# Shaping a minibinder against a DUF2007 domain-containing protein

A helical methionine lies at the center of this site on a DUF2007 domain-containing protein from Clostridia incertae sedis. Around it spreads a nonpolar surface, with glutamates at one end and a loop of glycines, methionines and proline at the other.

Target sequence: MLYCPRCSLLAEGTCPQCGGKVREPRENDPVLFARTDALHAAMLEPLLEEEQIPSSRGATVGAAFAMDGGMPMEEIRLYVPYGAYARALELLETIEGAPADEP

Starting minibinder, 93 residues: PDIEEAIEDIDDFFDELFPEAGNRSLQRRFREAFRRIVRRFERYARRIRRNRGRGDGDDADEDVEEEILYFLRHMPREFRRTAQRIVRRRRRR

In silico complex, binder last:
């Protein structure tokens, strides 16, 4: 598993988003692990913080700056350090989990 | 829409869903986050309506407002479902 520093994505060969060069991921590299909405991001961030996993949102650009710091319905992108990526995915799965088969 | 009523129902829901003392901090953070999101969306929707009343709005603004109002009407149910998933996963630990 390699890392695109330009897109903050994990990749196998070249970056699937920009086609750029990739390298070995480092523990503190920010990695995109979620594309979600405002509600789920707001519930996920406290869970990450409870486990002492720092997280950040991607920058909002364009028309969103003109609308008082972003559109309410805008996609929220969340990043965590690579060292916490696997755990962050588990928490994301809890937030977005399958609706049906909870015994 | 009865967003204020939904907020009150959410408080009652939390009392039933997070009975353990160890979960009260998480309950408070989720409730605060929910209220913050609701207030932000309501404020934005009001701004779009004001712009339309002054003739500053357009058809795209109307579509965005409708999406925001739709989200606000359904957000309490989605919030409850998400909270239930979190509680169920934590009880397994």

The binder meets the site with its second and third helices. Each candidate makes changes to the template, the best binder so far. All structures here, and all gains, losses and neutral effects, are estimated by computation rather than measured.

## 1. What follows from changing Tyr44 to Asp, Arg47 to Glu, Ile86 to Ala and Arg93 to Phe?

In helix 2, Tyr44 touches target Met67, Met71 and Pro72, and Arg47 pairs with target Asp68. Ile86 in helix 3 meets target Leu47 and Ile95, while terminal Arg93 has no steady partner.

These changes are expected to reduce affinity sharply, and no reliable bound arrangement emerges. New negative charges near target Asp68 and lost nonpolar bulk could both contribute.

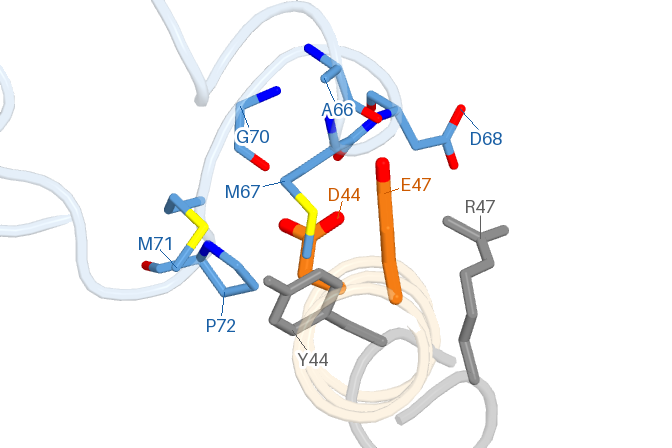
Tyr44 to Asp and Arg47 to Glu are overlaid on the template's pose near target Met67, Asp68 and Met71, with old side chains gray, new ones orange and target residues blue. Dashes in these pictures mark polar contacts in a single prediction; some don't hold up in repeat predictions, and the text doesn't count them.

## 2. How do Arg29 to Met, Ile37 to Leu, Arg88 to Gln and Arg89 to Val fare?

From helix 2, Arg29 touches target Pro46 and pairs with Glu49, and Ile37 meets target Leu39. From helix 3, Arg88 pairs with target Glu102 and Arg89 touches target Thr94.

Reduced affinity is expected, so the template stays. The new contacts are uncertain, but removing two salt bridges to an acidic target is a plausible cost.

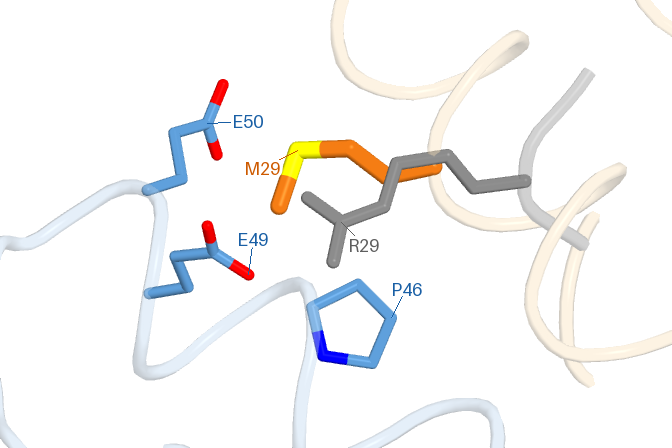
Arg29 to Met is shown beside target Pro46, Glu49 and Glu50.

## 3. What do Gly53 to Arg and Ile86 to Val do?

Gly53 in helix 2 has no regular target contact, whereas Ile86 rests against target Leu47 and Ile95.

The pair is expected to enhance affinity, and this candidate becomes the template. Val86 touches target Leu47 and Thr94, Arg53 finds no steady partner, and binder Tyr44 leaves target Met71 and Pro72. A smaller branched side chain may fit better, though neither change is tested alone.

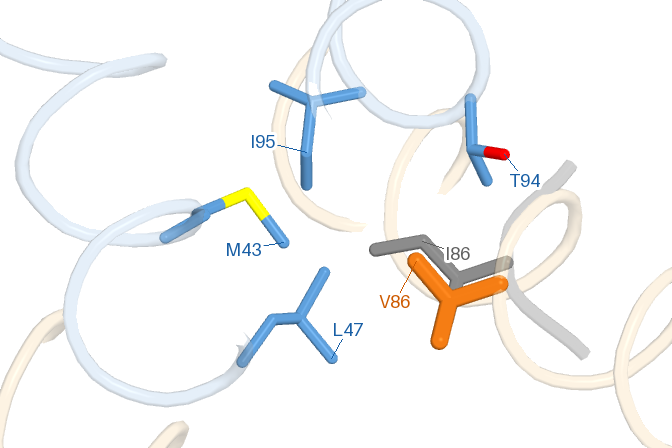
Ile86 to Val appears among target Met43, Leu47, Thr94 and Ile95.

## 4. What comes of Val64 to Met and Val86 to Ala?

Both valines belong to helix 3: Val64 contacts target Phe65 and Met71, and Val86 contacts target Leu47 and Thr94.

A large reduction in affinity is predicted, and the binder cannot be placed with confidence. Methionine may crowd the target loop, or alanine may be too short to reach target Leu47.

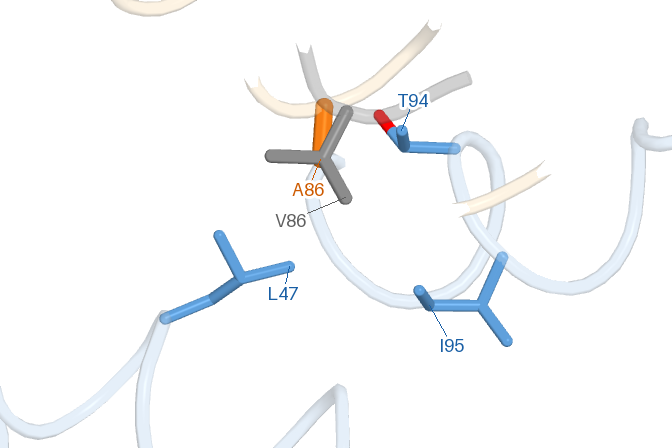
Val86 to Ala is drawn with target Leu47, Thr94 and Ile95.

## 5. What is the effect of Arg89 to Ala?

Arg89 lies against target Thr94 and hydrogen-bonds to it.

Affinity is expected to stay about level, and the template is retained. Ala89 only grazes target Thr94, which suggests that the arginine's contact adds little, perhaps because water can supply a similar hydrogen bond.

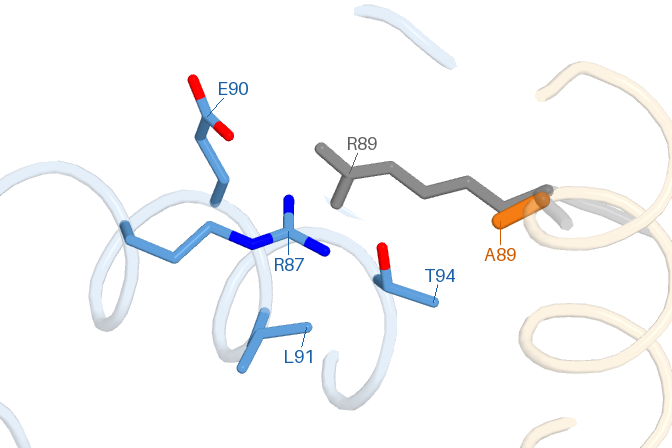
Arg89 to Ala is shown near target Glu90, Leu91 and Thr94.

## 6. How does Glu67 to Leu play out?

Glu67, in helix 3, leans on target Met73.

This single change is expected to reduce affinity greatly. No dependable pose results, so contacts cannot explain why. Leucine might seem a natural partner for methionine, but the glutamate's charge may help maintain the binder's structure or orientation.

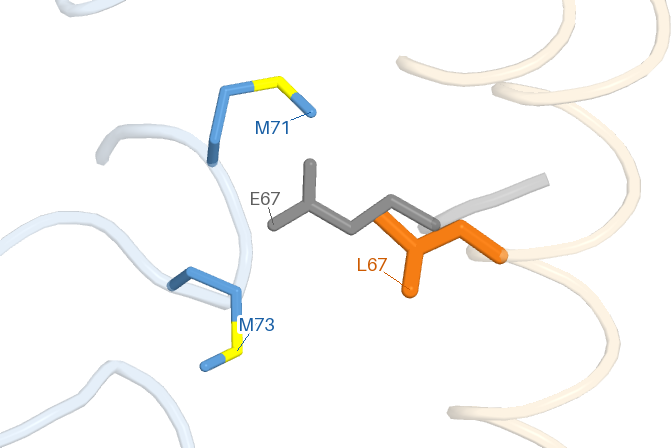
Glu67 to Leu is overlaid on the template's pose beside target Met71 and Met73.

## 7. What about Glu67 to Ala, Ile68 to Val, Arg81 to His and Arg90 to Lys?

Along helix 3, Glu67 touches target Met73, Ile68 touches target Pro72, and Arg90 pairs with target Glu50. Arg81 has no consistent partner.

Predicted affinity falls steeply, with the binding geometry unresolved. Replacing Glu67 is a suspect, given candidate 6, although shortening Ile68 could also loosen packing against the target loop.

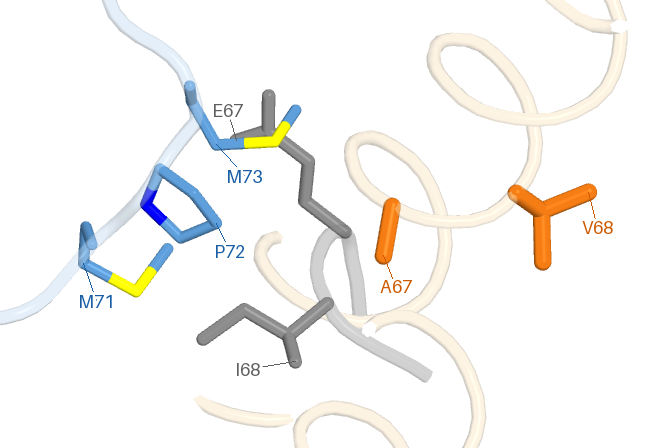
Glu67 to Ala and Ile68 to Val appear with target Met71, Pro72 and Met73.

## 8. What happens on changing Tyr44 to His?

In the template, Tyr44 merely brushes target Gly69 and Gly70.

Histidine is expected to enhance affinity and is carried forward. It nestles against target Asp68, Gly69 and Gly70, hydrogen-bonding to the backbone of Asp68 and Gly70, while binder Arg40 gains a bond to the target Gly69 backbone. Glycines leave their backbone accessible, which probably suits a compact polar ring.

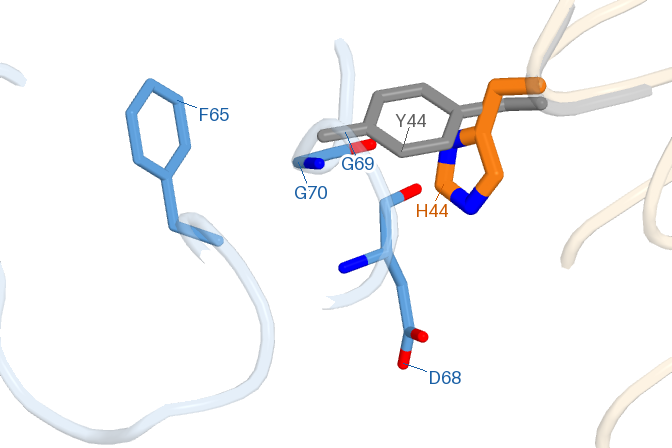
Tyr44 to His is shown alongside target Asp68, Gly69 and Gly70.

## 9. How does Phe30 to Leu compare?

Phe30, in helix 2, covers target Met43 and Pro46.

The change is expected to reduce affinity and is dropped. Leu30 reaches the same two residues, but a broad, flat ring may cover them more fully than a branched chain can.

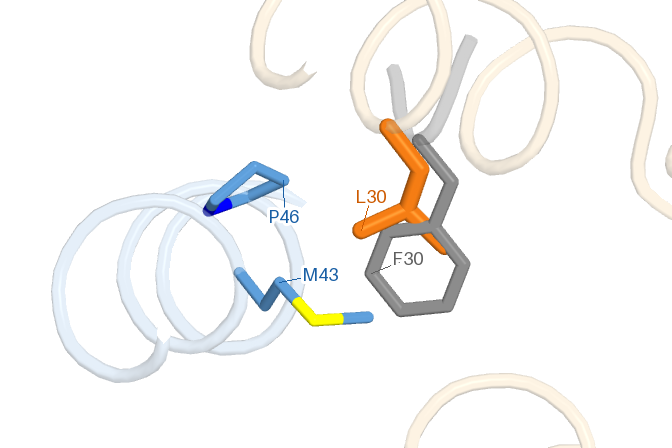
Phe30 to Leu is drawn against target Met43 and Pro46.

## 10. Where do Arg29 to Lys, Phe30 to Tyr, Thr82 to Val and Arg89 to Tyr lead?

Arg29 touches target Pro46 and forms salt bridges with Glu49 and Glu50, and Phe30 covers target Met43 and Pro46. In helix 3, Thr82 meets target Met43 and Ile95, and Arg89 bonds to target Thr94.

Together they are expected to enhance affinity, giving a new template. Lys29 preserves both salt bridges, Tyr30 adds a hydrogen bond to the target Met43 backbone, and Val82 offers threonine's neighbors a wholly nonpolar surface. Tyr89 lies on target Leu91 and Thr94 and bonds to target Glu90. Added hydrogen bonds and better-matched packing may both help, but no single change can claim the gain.

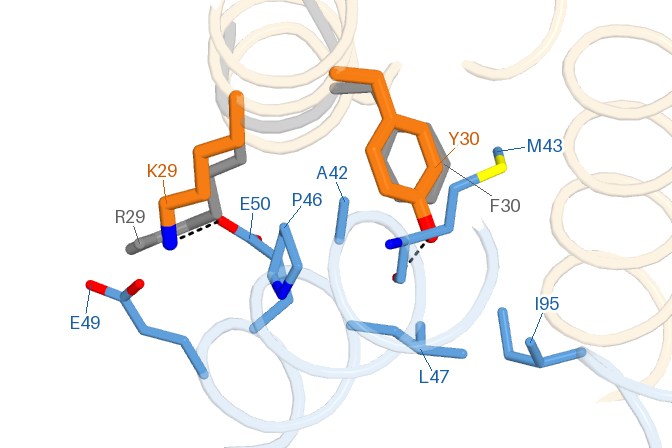
Arg29 to Lys and Phe30 to Tyr appear near target Met43, Pro46, Glu49 and Glu50.

## 11. What results from Leu26 to Met, Phe41 to Tyr, Phe79 to Leu and Arg93 to Met?

In helix 2, Leu26 contacts target Pro46, Leu47 and Glu50, and Phe41 contacts target Ala38, Met71 and Pro72. Phe79 in helix 3 spans target Leu39 and Met43, while Arg93 skims target Glu90.

The expected result is much lower affinity. Met26 keeps leucine's partners and Met93 reaches target Glu51, but Tyr41 retains only target Pro72, and Leu79 only target Met43. Thinner packing at the two former phenylalanines is a likely cause, along with hydrogen bonds lost elsewhere.

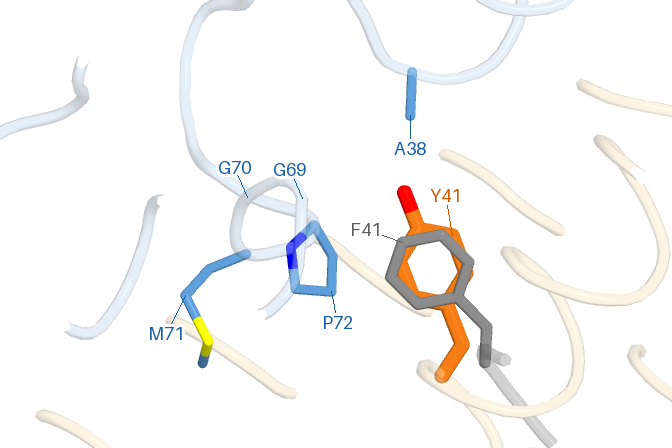
Phe41 to Tyr is shown with target Ala38, Met71 and Pro72.

## 12. What does Tyr70 to Arg do?

Tyr70 sits in helix 3 without a lasting target contact.

Essentially unchanged affinity is expected, and the template keeps tyrosine. Arg70 does not engage the target either, which probably explains the tolerance.

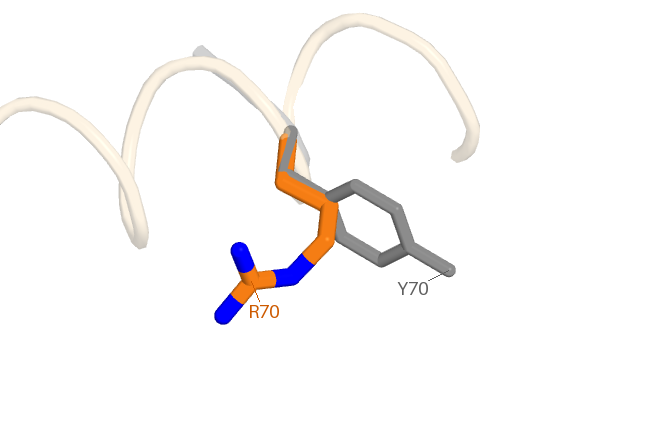
Tyr70 to Arg is shown with no target residue near enough to draw.

## 13. How do Phe41 to Ile and Met75 to Gln turn out?

Phe41 nests among target Ala38, Met71 and Pro72, and Met75 in helix 3 touches target Leu39.

This candidate is expected to reduce affinity severely and yields no trustworthy pose. Isoleucine may not fill the ring's space, and polar glutamine may be a poor neighbor for the target's leucine.

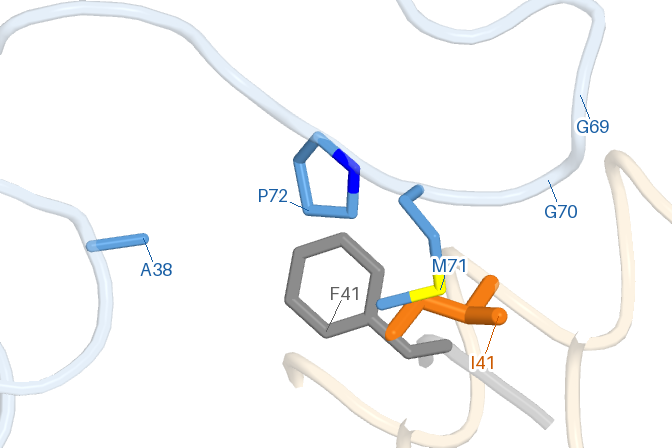
Phe41 to Ile appears beside target Ala38, Met71 and Pro72.

## 14. What follows from Asn23 to Ala?

Asn23 lies in the loop before helix 2 and has no steady target partner.

Alanine is expected to reduce affinity. It too lacks a partner, but binder Tyr89 loses its bond to target Glu90, and binder Arg90 switches from target Glu51 to Glu50. Local contacts offer no explanation; asparagine may help shape the loop that positions the helix.

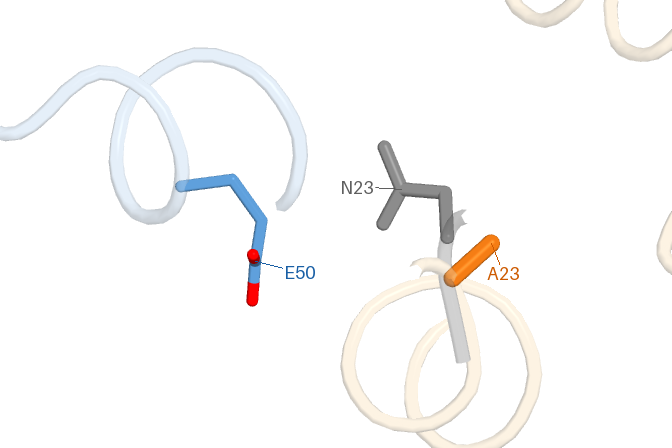
Asn23 to Ala is drawn with target Glu50.

## 15. What happens with Lys29 to Arg, Glu67 to Gly, Phe71 to Leu and Glu78 to Arg?

Lys29 pairs with target Glu49 and Glu50. In helix 3, Glu67 now touches target Met71, Phe71 spans target Leu39 and Pro72, and Glu78 touches target Leu39 and bonds to His40.

Affinity is expected to drop substantially. Arg29 pairs only with target Glu49, and Gly67 and Leu71 scarcely reach the target loop. Arg78 gains a salt bridge to target Asp37, apparently too little to offset lost contacts and glycine's tendency to weaken helices.

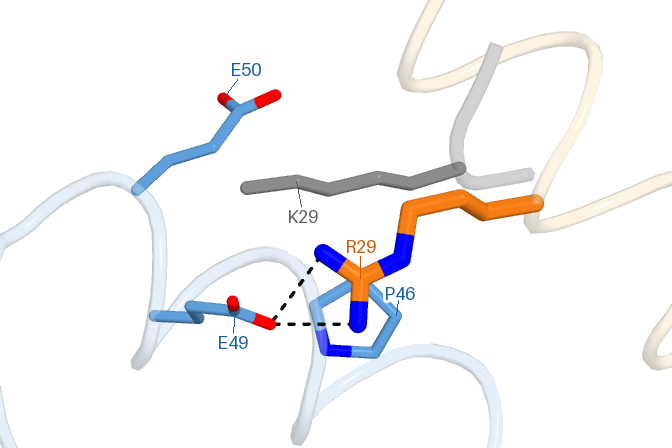
Lys29 to Arg is shown near target Pro46, Glu49 and Glu50.

## 16. How do Pro19 to Arg, Lys29 to Arg, Arg31 to Lys and Glu67 to Ala fare?

Pro19 in helix 1 and Arg31 in helix 2 make no regular target contact. Lys29 bridges target Glu49 and Glu50, and Glu67 meets target Met71.

The combination is expected to reduce affinity greatly. Arg19 and Lys31 remain unengaged, Arg29 again misses target Glu50, and both Ala67 and binder Val64 are out of touch with target Met71. Positions 29 and 67 are plausible causes, though their effects cannot be separated.

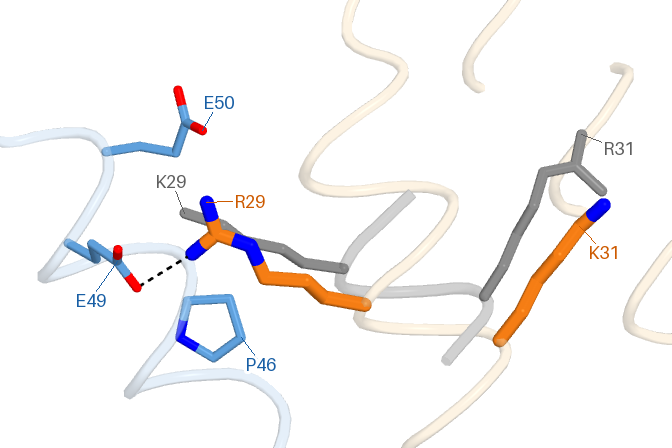
Lys29 to Arg and Arg31 to Lys appear with target Pro46, Glu49 and Glu50.

## What this target wants from a binder

Candidate 10 is the best overall, with predicted affinity far above that of the starting design. It carries Arg29 to Lys, Phe30 to Tyr, Tyr44 to His, Gly53 to Arg, Thr82 to Val, Ile86 to Val and Arg89 to Tyr.

Final sequence: PDIEEAIEDIDDFFDELFPEAGNRSLQRKYREAFRRIVRRFERHARRIRRNRRRGDGDDADEDVEEEILYFLRHMPREFRRVAQRVVRYRRRR

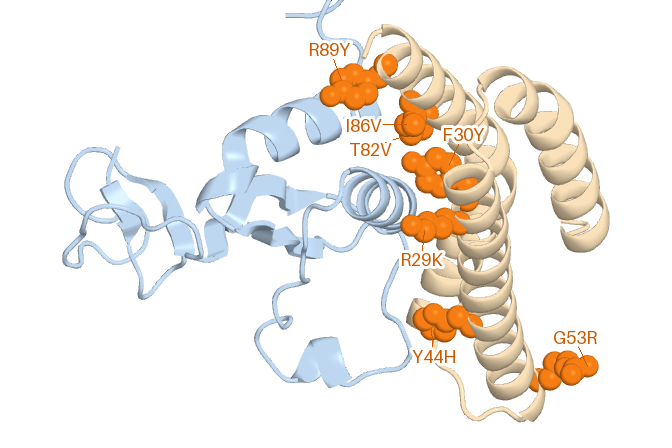
The final complex shows the target in pale blue and the binder in pale orange, with side chains that differ from the start as orange spheres.

The predictions favor a nonpolar center, with an aromatic ring at binder position 30 over target Met43 and Pro46, and compact branched side chains at 82 and 86 facing target Met43, Ile95 and Leu47. Binder Phe41, Phe71, Met75 and Phe79 extend this cover across target Leu39 and Pro72, though the support for them, as for the valines, comes from combined changes.

Around the rim, they favor histidine at binder position 44 for the target's loop backbone and lysine at 29 for target Glu49 and Glu50. Tyrosine at 89, which both packs and hydrogen-bonds, belongs to the best combination, although alanine is tolerated there in place of arginine.

They argue against acidic side chains near target Asp68, alanine at binder position 86 and trading interface phenylalanines for smaller side chains. They also favor keeping binder Glu67 and Asn23, whose sparse or absent target contacts understate the predicted cost of replacing them.